Q: An aspartate sits between a lysine and an isoleucine, where a loop meets a helix on the target, an O-methyltransferase. The binder facing it is a nanobody, and both chains are numbered sequentially, without an antibody scheme.

Target: MRDKTLNKKSQYIHDLFSITDEDVVATHQLITDDISLMQLSLTEGQILQLLIKMNNIKSIIEIGTFVGSSAMCMVKALPENGHIYTIEKDITNAELAKSNFKKHSLSHKVTVINDTAISALNKLTDLSPFDMVFIDASKAEYCNYLDWAELNIKKNGLIVADNTLLFGNVYSSDNITKKVSKTIIDKMLSFNKRLSDKNKYLTTLLPTEEGMTIALKLF

Starting nanobody: EVQLVESGGGLVQPGGSLRLSCAASGVTSSTYTMGWFRQAPGKGREFVATHTRSESSGRTNYADSVKGRFTISRDNAGNSVYLQMNSLRAEDTAVYYCLFTTPTPEDFWDYDLYWGQGTQVTVSS

The predicted pose of the binder on its target:
């Protein structure tokens, strides 16, 4: 879970570099209760914006829309002809996100798809290849999302995944804030191991609070 | 397993009012969303309103087409939500489905979703 209280280091970074775009800030504030801890931080959103700009990303698949805060961050970094397809299984989250993109006049750049991820990805294959995928949904399914990404993300495209440290469960069984099932841990370990293959990927895992894996697909 | 029982549908003249109720049983989570979607004949399912319950607060959301006319509320003592529908119009005619959604116990990044069987609302002269 993301920490609401910033230490001095994080506060310094936040004050200087966090996103101040009004649409991004307003979207981040749609959820102001305890559920808000599930959202990507504004600082993490800026990492996505940098990746998009540095790699000239025009097409993005997002798996896990939630209320659209990360998609809002990403769409602000896209060129005029850029587009995001974002997939959300929960119809209430999908409708909130869709309404918010309409309110901010961004429906032409962001398509919210209410479907299971695998069903939506199968349909989106017809539009492949894509420049980037951002994975932030069911942790049990990350390897299945990677299977799709290996076939549908372009060479030198990006595979980015959030929450890949699983509250520390991938490296420790002790003194962790939240236990996760062995099945989910094993699946995340497999996902991280697959992305460590240096013949296929140039990958780093950023030690954000929940871990963000960034992989450049070399094939 | 969550089960949903809807009530309050019926026939009403334009400009009239109805109150829908949805009772959830088998709820084990303190954080969940309940609400209504509707489906007119030959059309896709349309969002109407939701109420999200959390430990610290409640949150409501409405479709633009119903804002100012419909109000969603909940029973503080139970796991029921209500939709007060005022100033009804012919285009509000649909089957109204209650829904319940909550994060899964096994995977906090996934959701369980439950639908009611629907209740018919007909707005006709």
């Amino acid at each position: 879970m993301r920490d609401k209280t910033l230490n001095k280091k994080s506060q310094y970074i936040h004050d200087l570099f966090s996103i101040t775009d009004e649409d991004v800030v307003a979207t981040h504030q749609l959820i102001t209760d305890d559920i808000s801890l599930m959202q990507l931080s504004l600082t993490e959103g800026q990492i996505l914006q940098l990746l998009i700009k540095m790699n000239n990303i025009k097409s993005i698949i997002e798996i896990g829309t939630f209320v659209g805060s990360s998609a809002m961050c990403m769409v602000k970094a896209l060129p005029e002809n850029g587009h995001i397809y974002t997939i959300e299984k929960d119809i209430t989250n999908a409708e909130l996100a869709k309404s918010n993109f309409k309110k901010h006049s961004l429906s032409h750049k962001v398509t919210v798809i209410n479907d299971t991820a695998i069903s939506a990805l199968n349909k989106l294959t017809d539009l492949s290849p894509f420049d980037m995928v951002f994975i932030d949904a069911s942790k049990a399914e990350y390897c299945n999302y990677l299977d799709w990404a290996e076939l549908n993300i372009k060479k030198n495209g990006l595979i980015v995944a959030d929450n890949t440290l699983l509250f520390g469960n991938v490296y420790s069984s002790d003194n962790i804030t939240k236990k996760v099932s062995k099945t989910i841990i094993d699946k995340m370990l497999s996902f991280n191991k697959r992305l460590s293959d240096k013949n296929k990927y140039l990958t780093t895992l950023l030690p954000t609070e929940e871990g963000m894996t960034i992989a450049l697909k070399l094939f | 397993e969550v089960q949903l029982v809807e009530s309050g549908g019926g026939l009403v003249q334009p400009g009239g009012s109805l109150r829908l109720s949805c009772a959830a049983s088998g709820v084990t989570s303190s954080t969940y969303t309940m609400g209504w979607f509707r489906q007119a004949p030959g059309k896709g399912r349309e969002f109407v309103a939701t109420h999200t319950r959390s430990e610290s607060s409640g949150r409501t959301n409405y479709a633009d087409s119903v804002k100012g006319r419909f109000t969603i509320s909940r029973d503080n003592a139970g796991n029921s939500v209500y939709l007060q529908m005022n100033s009804l119009r012919a285009e509000d005619t649909a089957v109204y489905y209650c829904l319940f959604t909550t994060p899964t116990p096994e995977d906090f990044w996934d959701y369980d979703l439950y639908w009611g069987q629907g209740t018919q609302v007909t707005v006709s002269s």

How do they meet?

A: That aspartate is target D90. The nanobody's CDR3 lies against it and extends to target K139 and F167. Framework residues cover the helix bearing target I91, T92 and E95, while CDR2 faces target D33 and D34. All structures and binding changes here are computed from modelled interfaces, not measured.

Q: What happens with S56P and F108I? Binder S56 grazes target D34, and binder F108 rests on target K178.

A: The variant is predicted to bind worse than the start, which remains the incumbent, our best design so far. No reliable pose emerges to show which edit is responsible.

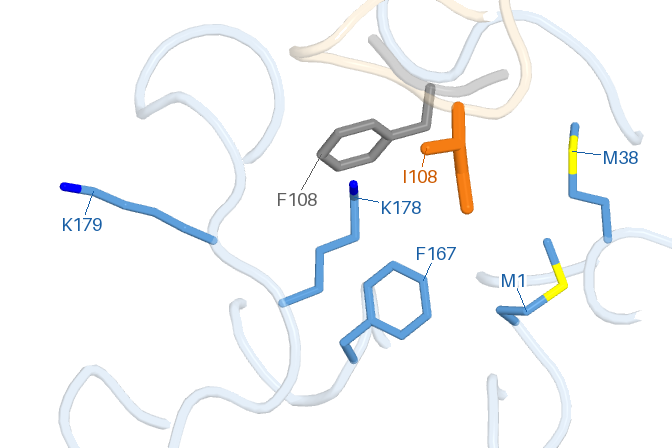
F108I near target F167 and K178, with the old side chain gray, the new one orange and target residues blue. In every panel, a dashed line is a polar contact in that particular model; the discussion ignores those that don't recur across predictions.

Q: And L99V with T101R? The leucine touches target T92, and the threonine hydrogen-bonds to target D90.

A: This is a predicted loss, with the placement uncertain. Arginine could pair with an aspartate in principle, but may be too long here, or valine may be too short to replace leucine.

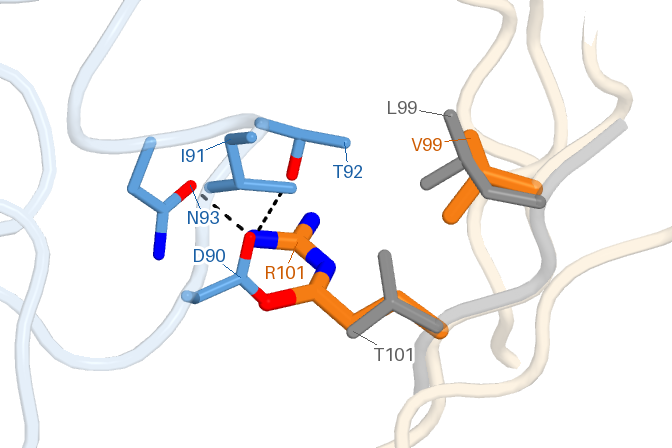
T101R and L99V beside target D90, I91 and T92.

Q: What about T101S, F108I and L113Q? The first two positions contact target D90 and K178 respectively, while binder L113 has no consistent partner.

A: It comes out ahead in the prediction and becomes the incumbent. Serine keeps the hydrogen bond, and isoleucine still meets target K178. The new glutamine lies against target D90 and hydrogen-bonds to the backbone of target K89 and I91, while binder W109 adds target A137. The glutamine's amide is a plausible cause, though no edit is isolated.

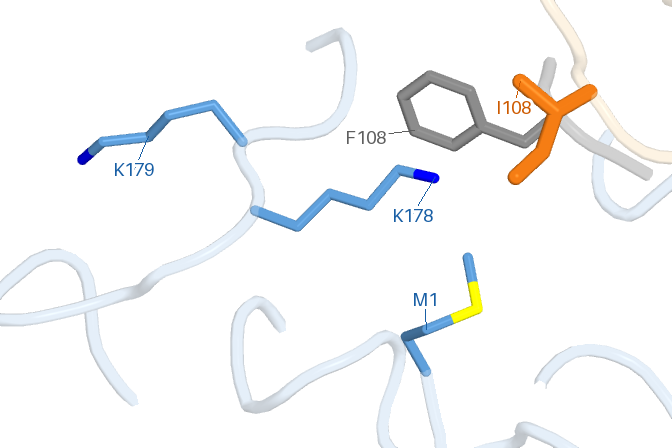
F108I beside target K178 and K179.

Q: From there, what do T33H, S56H and Y111K do? The threonine touches target T92, and the serine skims target D33 and D34. The tyrosine leans on target D90 and hydrogen-bonds to target N93.

A: Predicted binding is greatly reduced, and the complex cannot be modelled with confidence. Lysine would suit an acidic partner by charge, but lacks the ring and hydroxyl that this spot may need. The histidines could also contribute.

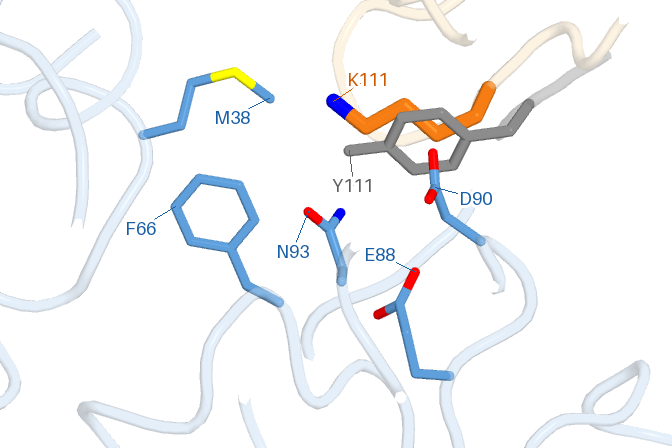
Y111K among target F66, D90 and N93.

Q: How about E55K, S101K and Y111R? The glutamate sits near the like-charged target D34, the serine bonds to target D90, and the tyrosine spans target D90 and N93.

A: They give a large predicted loss, without a dependable pose. Adding positive charge opposite acidic loops apparently cannot make up for losing side chains that fit.

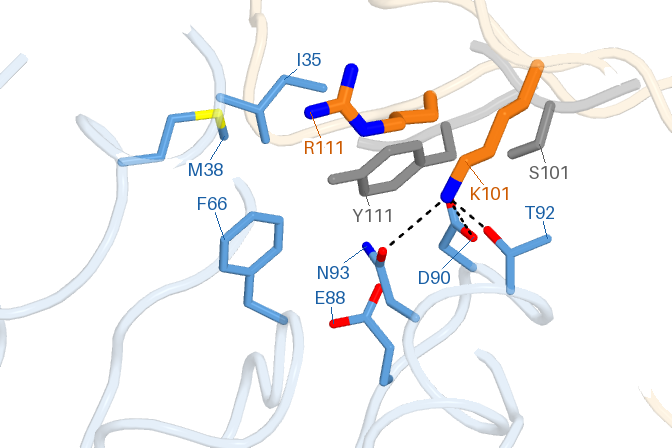
Y111R and S101K near target E88, D90 and N93.

Q: And just E55K and Y111K, changing the residue near target D34 and the one on target D90 and N93?

A: This also falls far behind in the prediction, with no settled arrangement. Binder S101 is intact, so a large loss does not require changing it. Tyrosine replacement is the common thread in these three variants, although it never occurs alone.

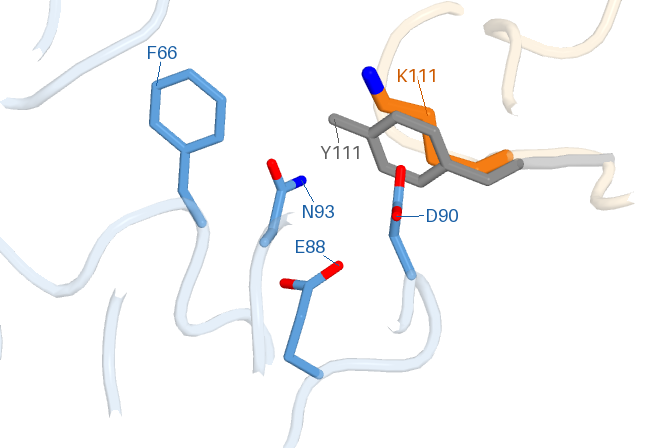
Y111K near target E88, D90 and N93.

Q: What of W109Y, Y111F and Q113N? The tryptophan contacts target A137, K139, L166 and F167, and the other two flank target D90.

A: The variant is predicted to bind far worse, and its contacts are unresolved. Each edit is conservative but removes something: ring area, a hydroxyl or reach. That suggests a need for precise geometry at one or more of these positions.

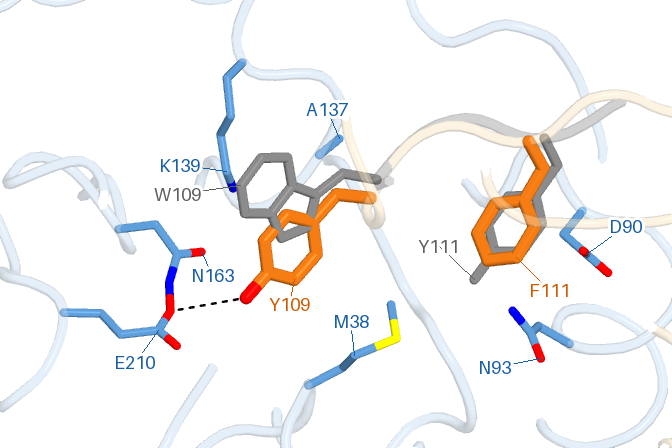
W109Y and Y111F with target D90, N93, A137 and K139.

Q: Suppose the edits are L99G and Q113V. In the incumbent, the leucine covers target I91 and T92, and the glutamine bonds to the nearby target backbone.

A: A large predicted loss follows, with no trustworthy pose. Glycine removes a hydrophobic side chain and valine's side chain cannot hydrogen-bond, so both may loosen the hold on the start of the helix.

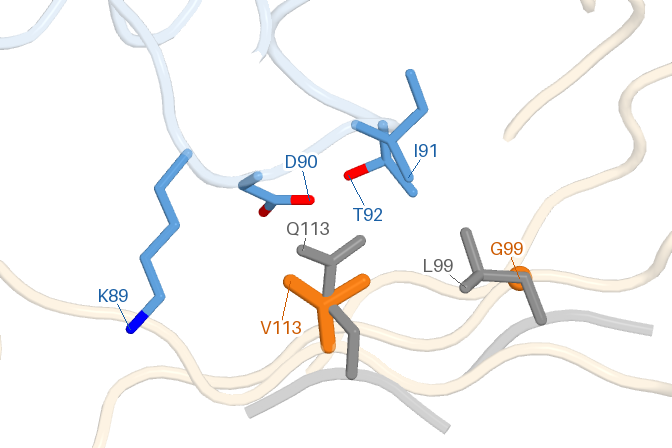
Q113V and L99G beside target K89, D90, I91 and T92.

Q: And R59P, I108V and Q113G? The old residues meet target I31, target K178 and the stretch around target D90, respectively.

A: Predicted binding is sharply reduced, and the docking is unclear. Losing the glutamine's bonds may matter, as may proline's restriction of the CDR2 backbone.

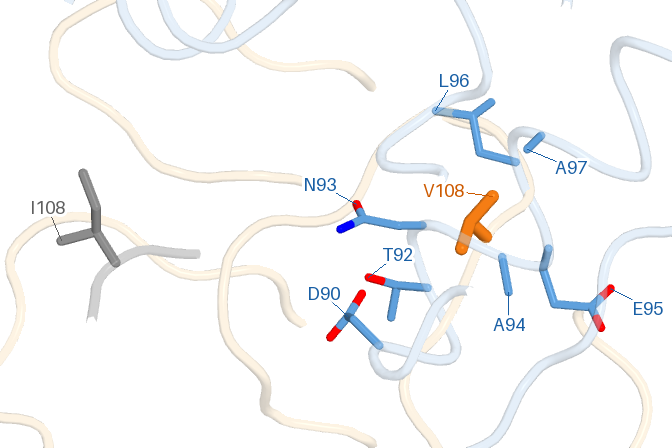
I108V, with the variant laid onto the earlier design's pose and target D90 through A97 drawn.

Q: How do T33I and L99Y fare? Both old residues touch target T92, and the leucine also reaches target I91.

A: They come out behind in the prediction, with no firm placement. Extra bulk might crowd the helix. Since variants with smaller residues at binder position 99 also lose, leucine may be a suitable size.

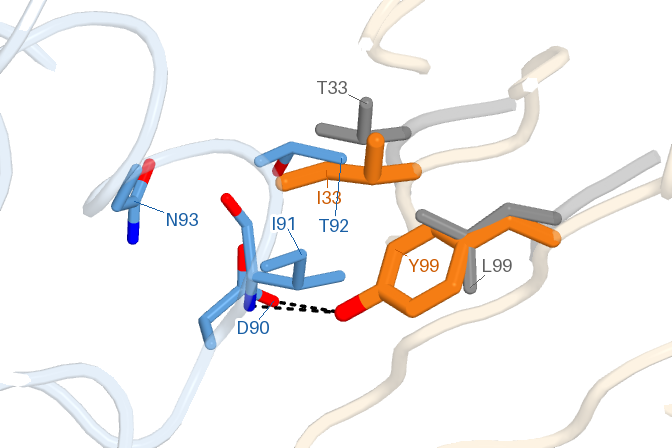
L99Y and T33I around target I91 and T92.

Q: What about I108F, W109S and Q113Y? These replace the isoleucine on target K178, the tryptophan against target K139 and F167, and the glutamine by target D90.

A: The predicted loss is large, and no convincing pose forms. Phenylalanine simply restores the starting residue, so the missing indole ring or amide seems the likelier cause.

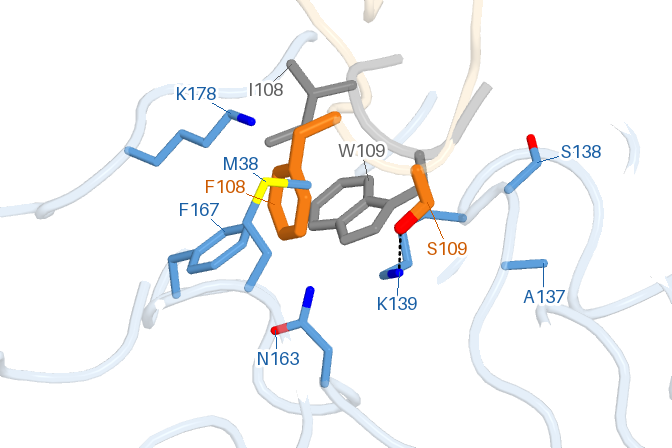
W109S and I108F among target A137, K139, F167 and K178.

Q: And T50Q with D112L? The threonine sits against target T92, while the binder's aspartate makes no lasting target contact.

A: Predicted binding is improved, making this the incumbent. Binder Q50 keeps the contact and adds a hydrogen bond to the backbone of target T92, probably through its longer reach. Binder L112 has no steady partner, though an indirect effect is possible. Elsewhere, binder D64 gains a salt bridge to target K102, and binder R59 and W109 pick up target L30 and N163 respectively. Binder Q113 loses its bond to target I91.

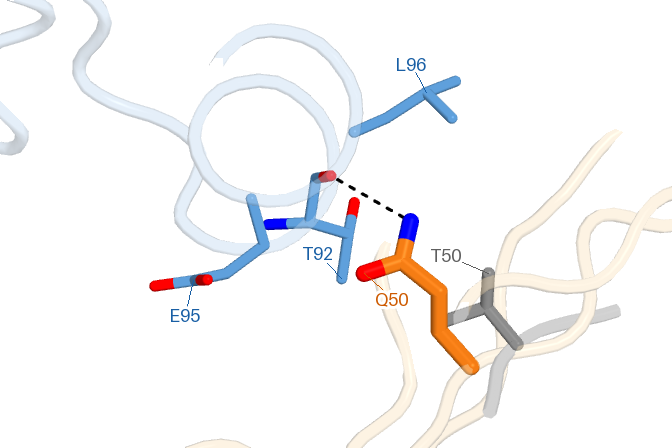
T50Q beside target T92, E95 and L96.

Q: What follows from Q50T and D110Q? The glutamine has that bond to target T92, and the aspartate forms a salt bridge with target K89.

A: This variant is predicted to bind much worse. Threonine touches target T92 without the bond, and binder Q110 hydrogen-bonds to target S138. That neutral contact may be a poor substitute for a charge pair.

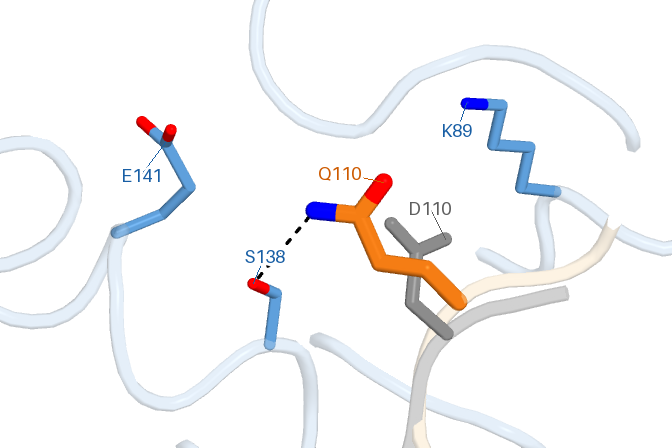
D110Q with target K89 and S138.

Q: What if Q50T, at target T92, comes with S56Y, whose serine only brushes target T32 and D33?

A: That is a predicted loss. The bond to target T92 disappears, tyrosine finds no stable contact, and binder R59 lets go of target L30. This supports a role for binder Q50 and hints that D110Q deepens the previous loss.

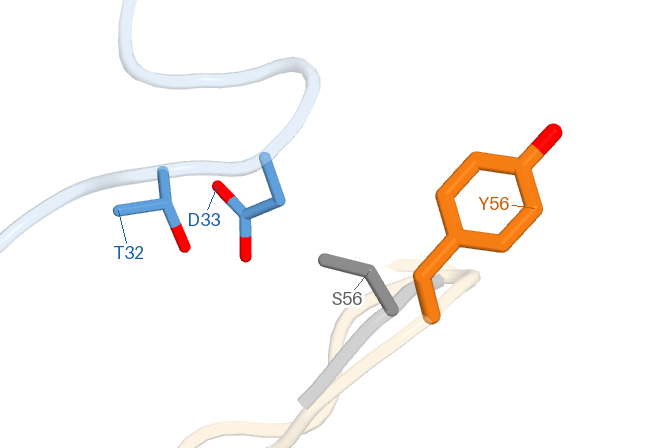
S56Y near target T32 and D33.

Q: How about R59T and E106D? The arginine lies on target L30 and I31, bonding to the former's backbone, and the glutamate just reaches target I184.

A: The pair brings a predicted gain and is carried forward. Threonine keeps the backbone bond without the packing, aspartate remains marginal at target I184, and binder D107 loses a bond to the backbone of target K139. These contacts do not explain the gain.

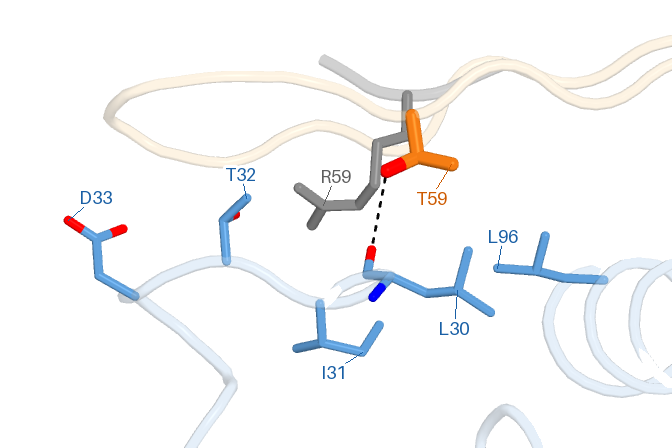
R59T beside target L30, I31 and D33.

Q: And Q50T with Q113F? These glutamines now hydrogen-bond to target T92 and D90, respectively.

A: The variant comes out far behind in the prediction. Threonine still touches target T92, and phenylalanine lies against target K89 and D90, but both bonds are gone. Packing alone seems insufficient at these polar sites.

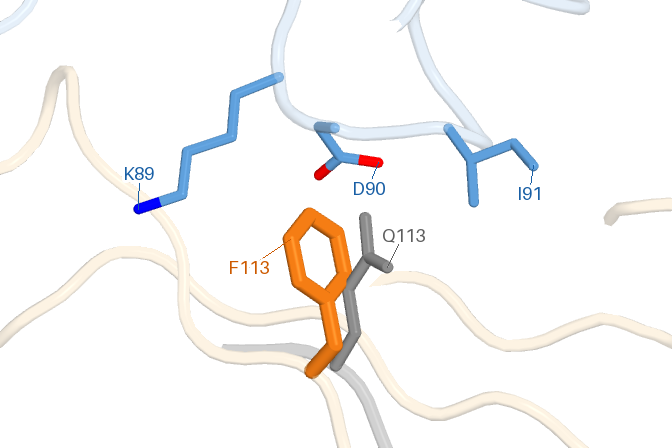
Q113F against target K89, D90 and I91.

Q: Which design is best overall?

A: The incumbent carrying T50Q, R59T, T101S, E106D, F108I, D112L and L113Q. It is predicted to bind far better than the start, with moderate confidence in the interface.

Its sequence: EVQLVESGGGLVQPGGSLRLSCAASGVTSSTYTMGWFRQAPGKGREFVAQHTRSESSGTTNYADSVKGRFTISRDNAGNSVYLQMNSLRAEDTAVYYCLFSTPTPDDIWDYLQYWGQGTQVTVSS

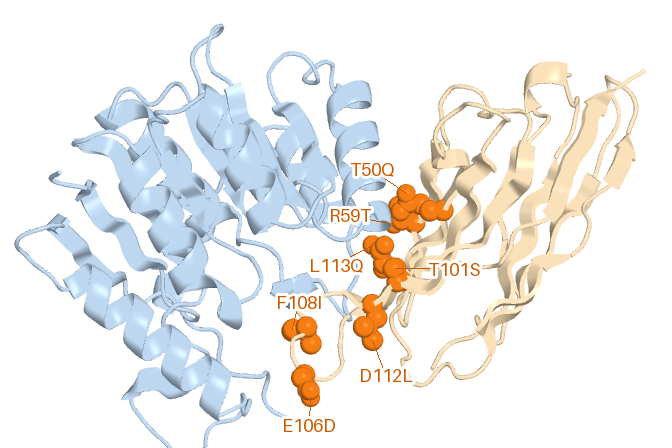
The whole final complex, with the target pale blue, the binder pale orange and side chains that differ from the start as orange spheres.

Q: So what does this target want from a binder?

A: The predictions favor well-fitted polar contacts around target D90: binder S101 and Q113 bonding to it, binder Y111 covering it while bonding to target N93, and acidic binder D110 pairing with target K89. On the helix, they favor an amide at binder position 50 that reaches the backbone, alongside hydrophobic binder F37, F47 and L99. Binder W109 supplies a broad ring against target M38, A137, K139 and F167, while threonine suffices at binder position 59.

The predictions argue against long cationic residues at binder positions 101 and 111, shrinking W109, resizing L99, neutralizing D110, or replacing Q50 or Q113. Because every variant combines edits, each of these preferences remains an inference.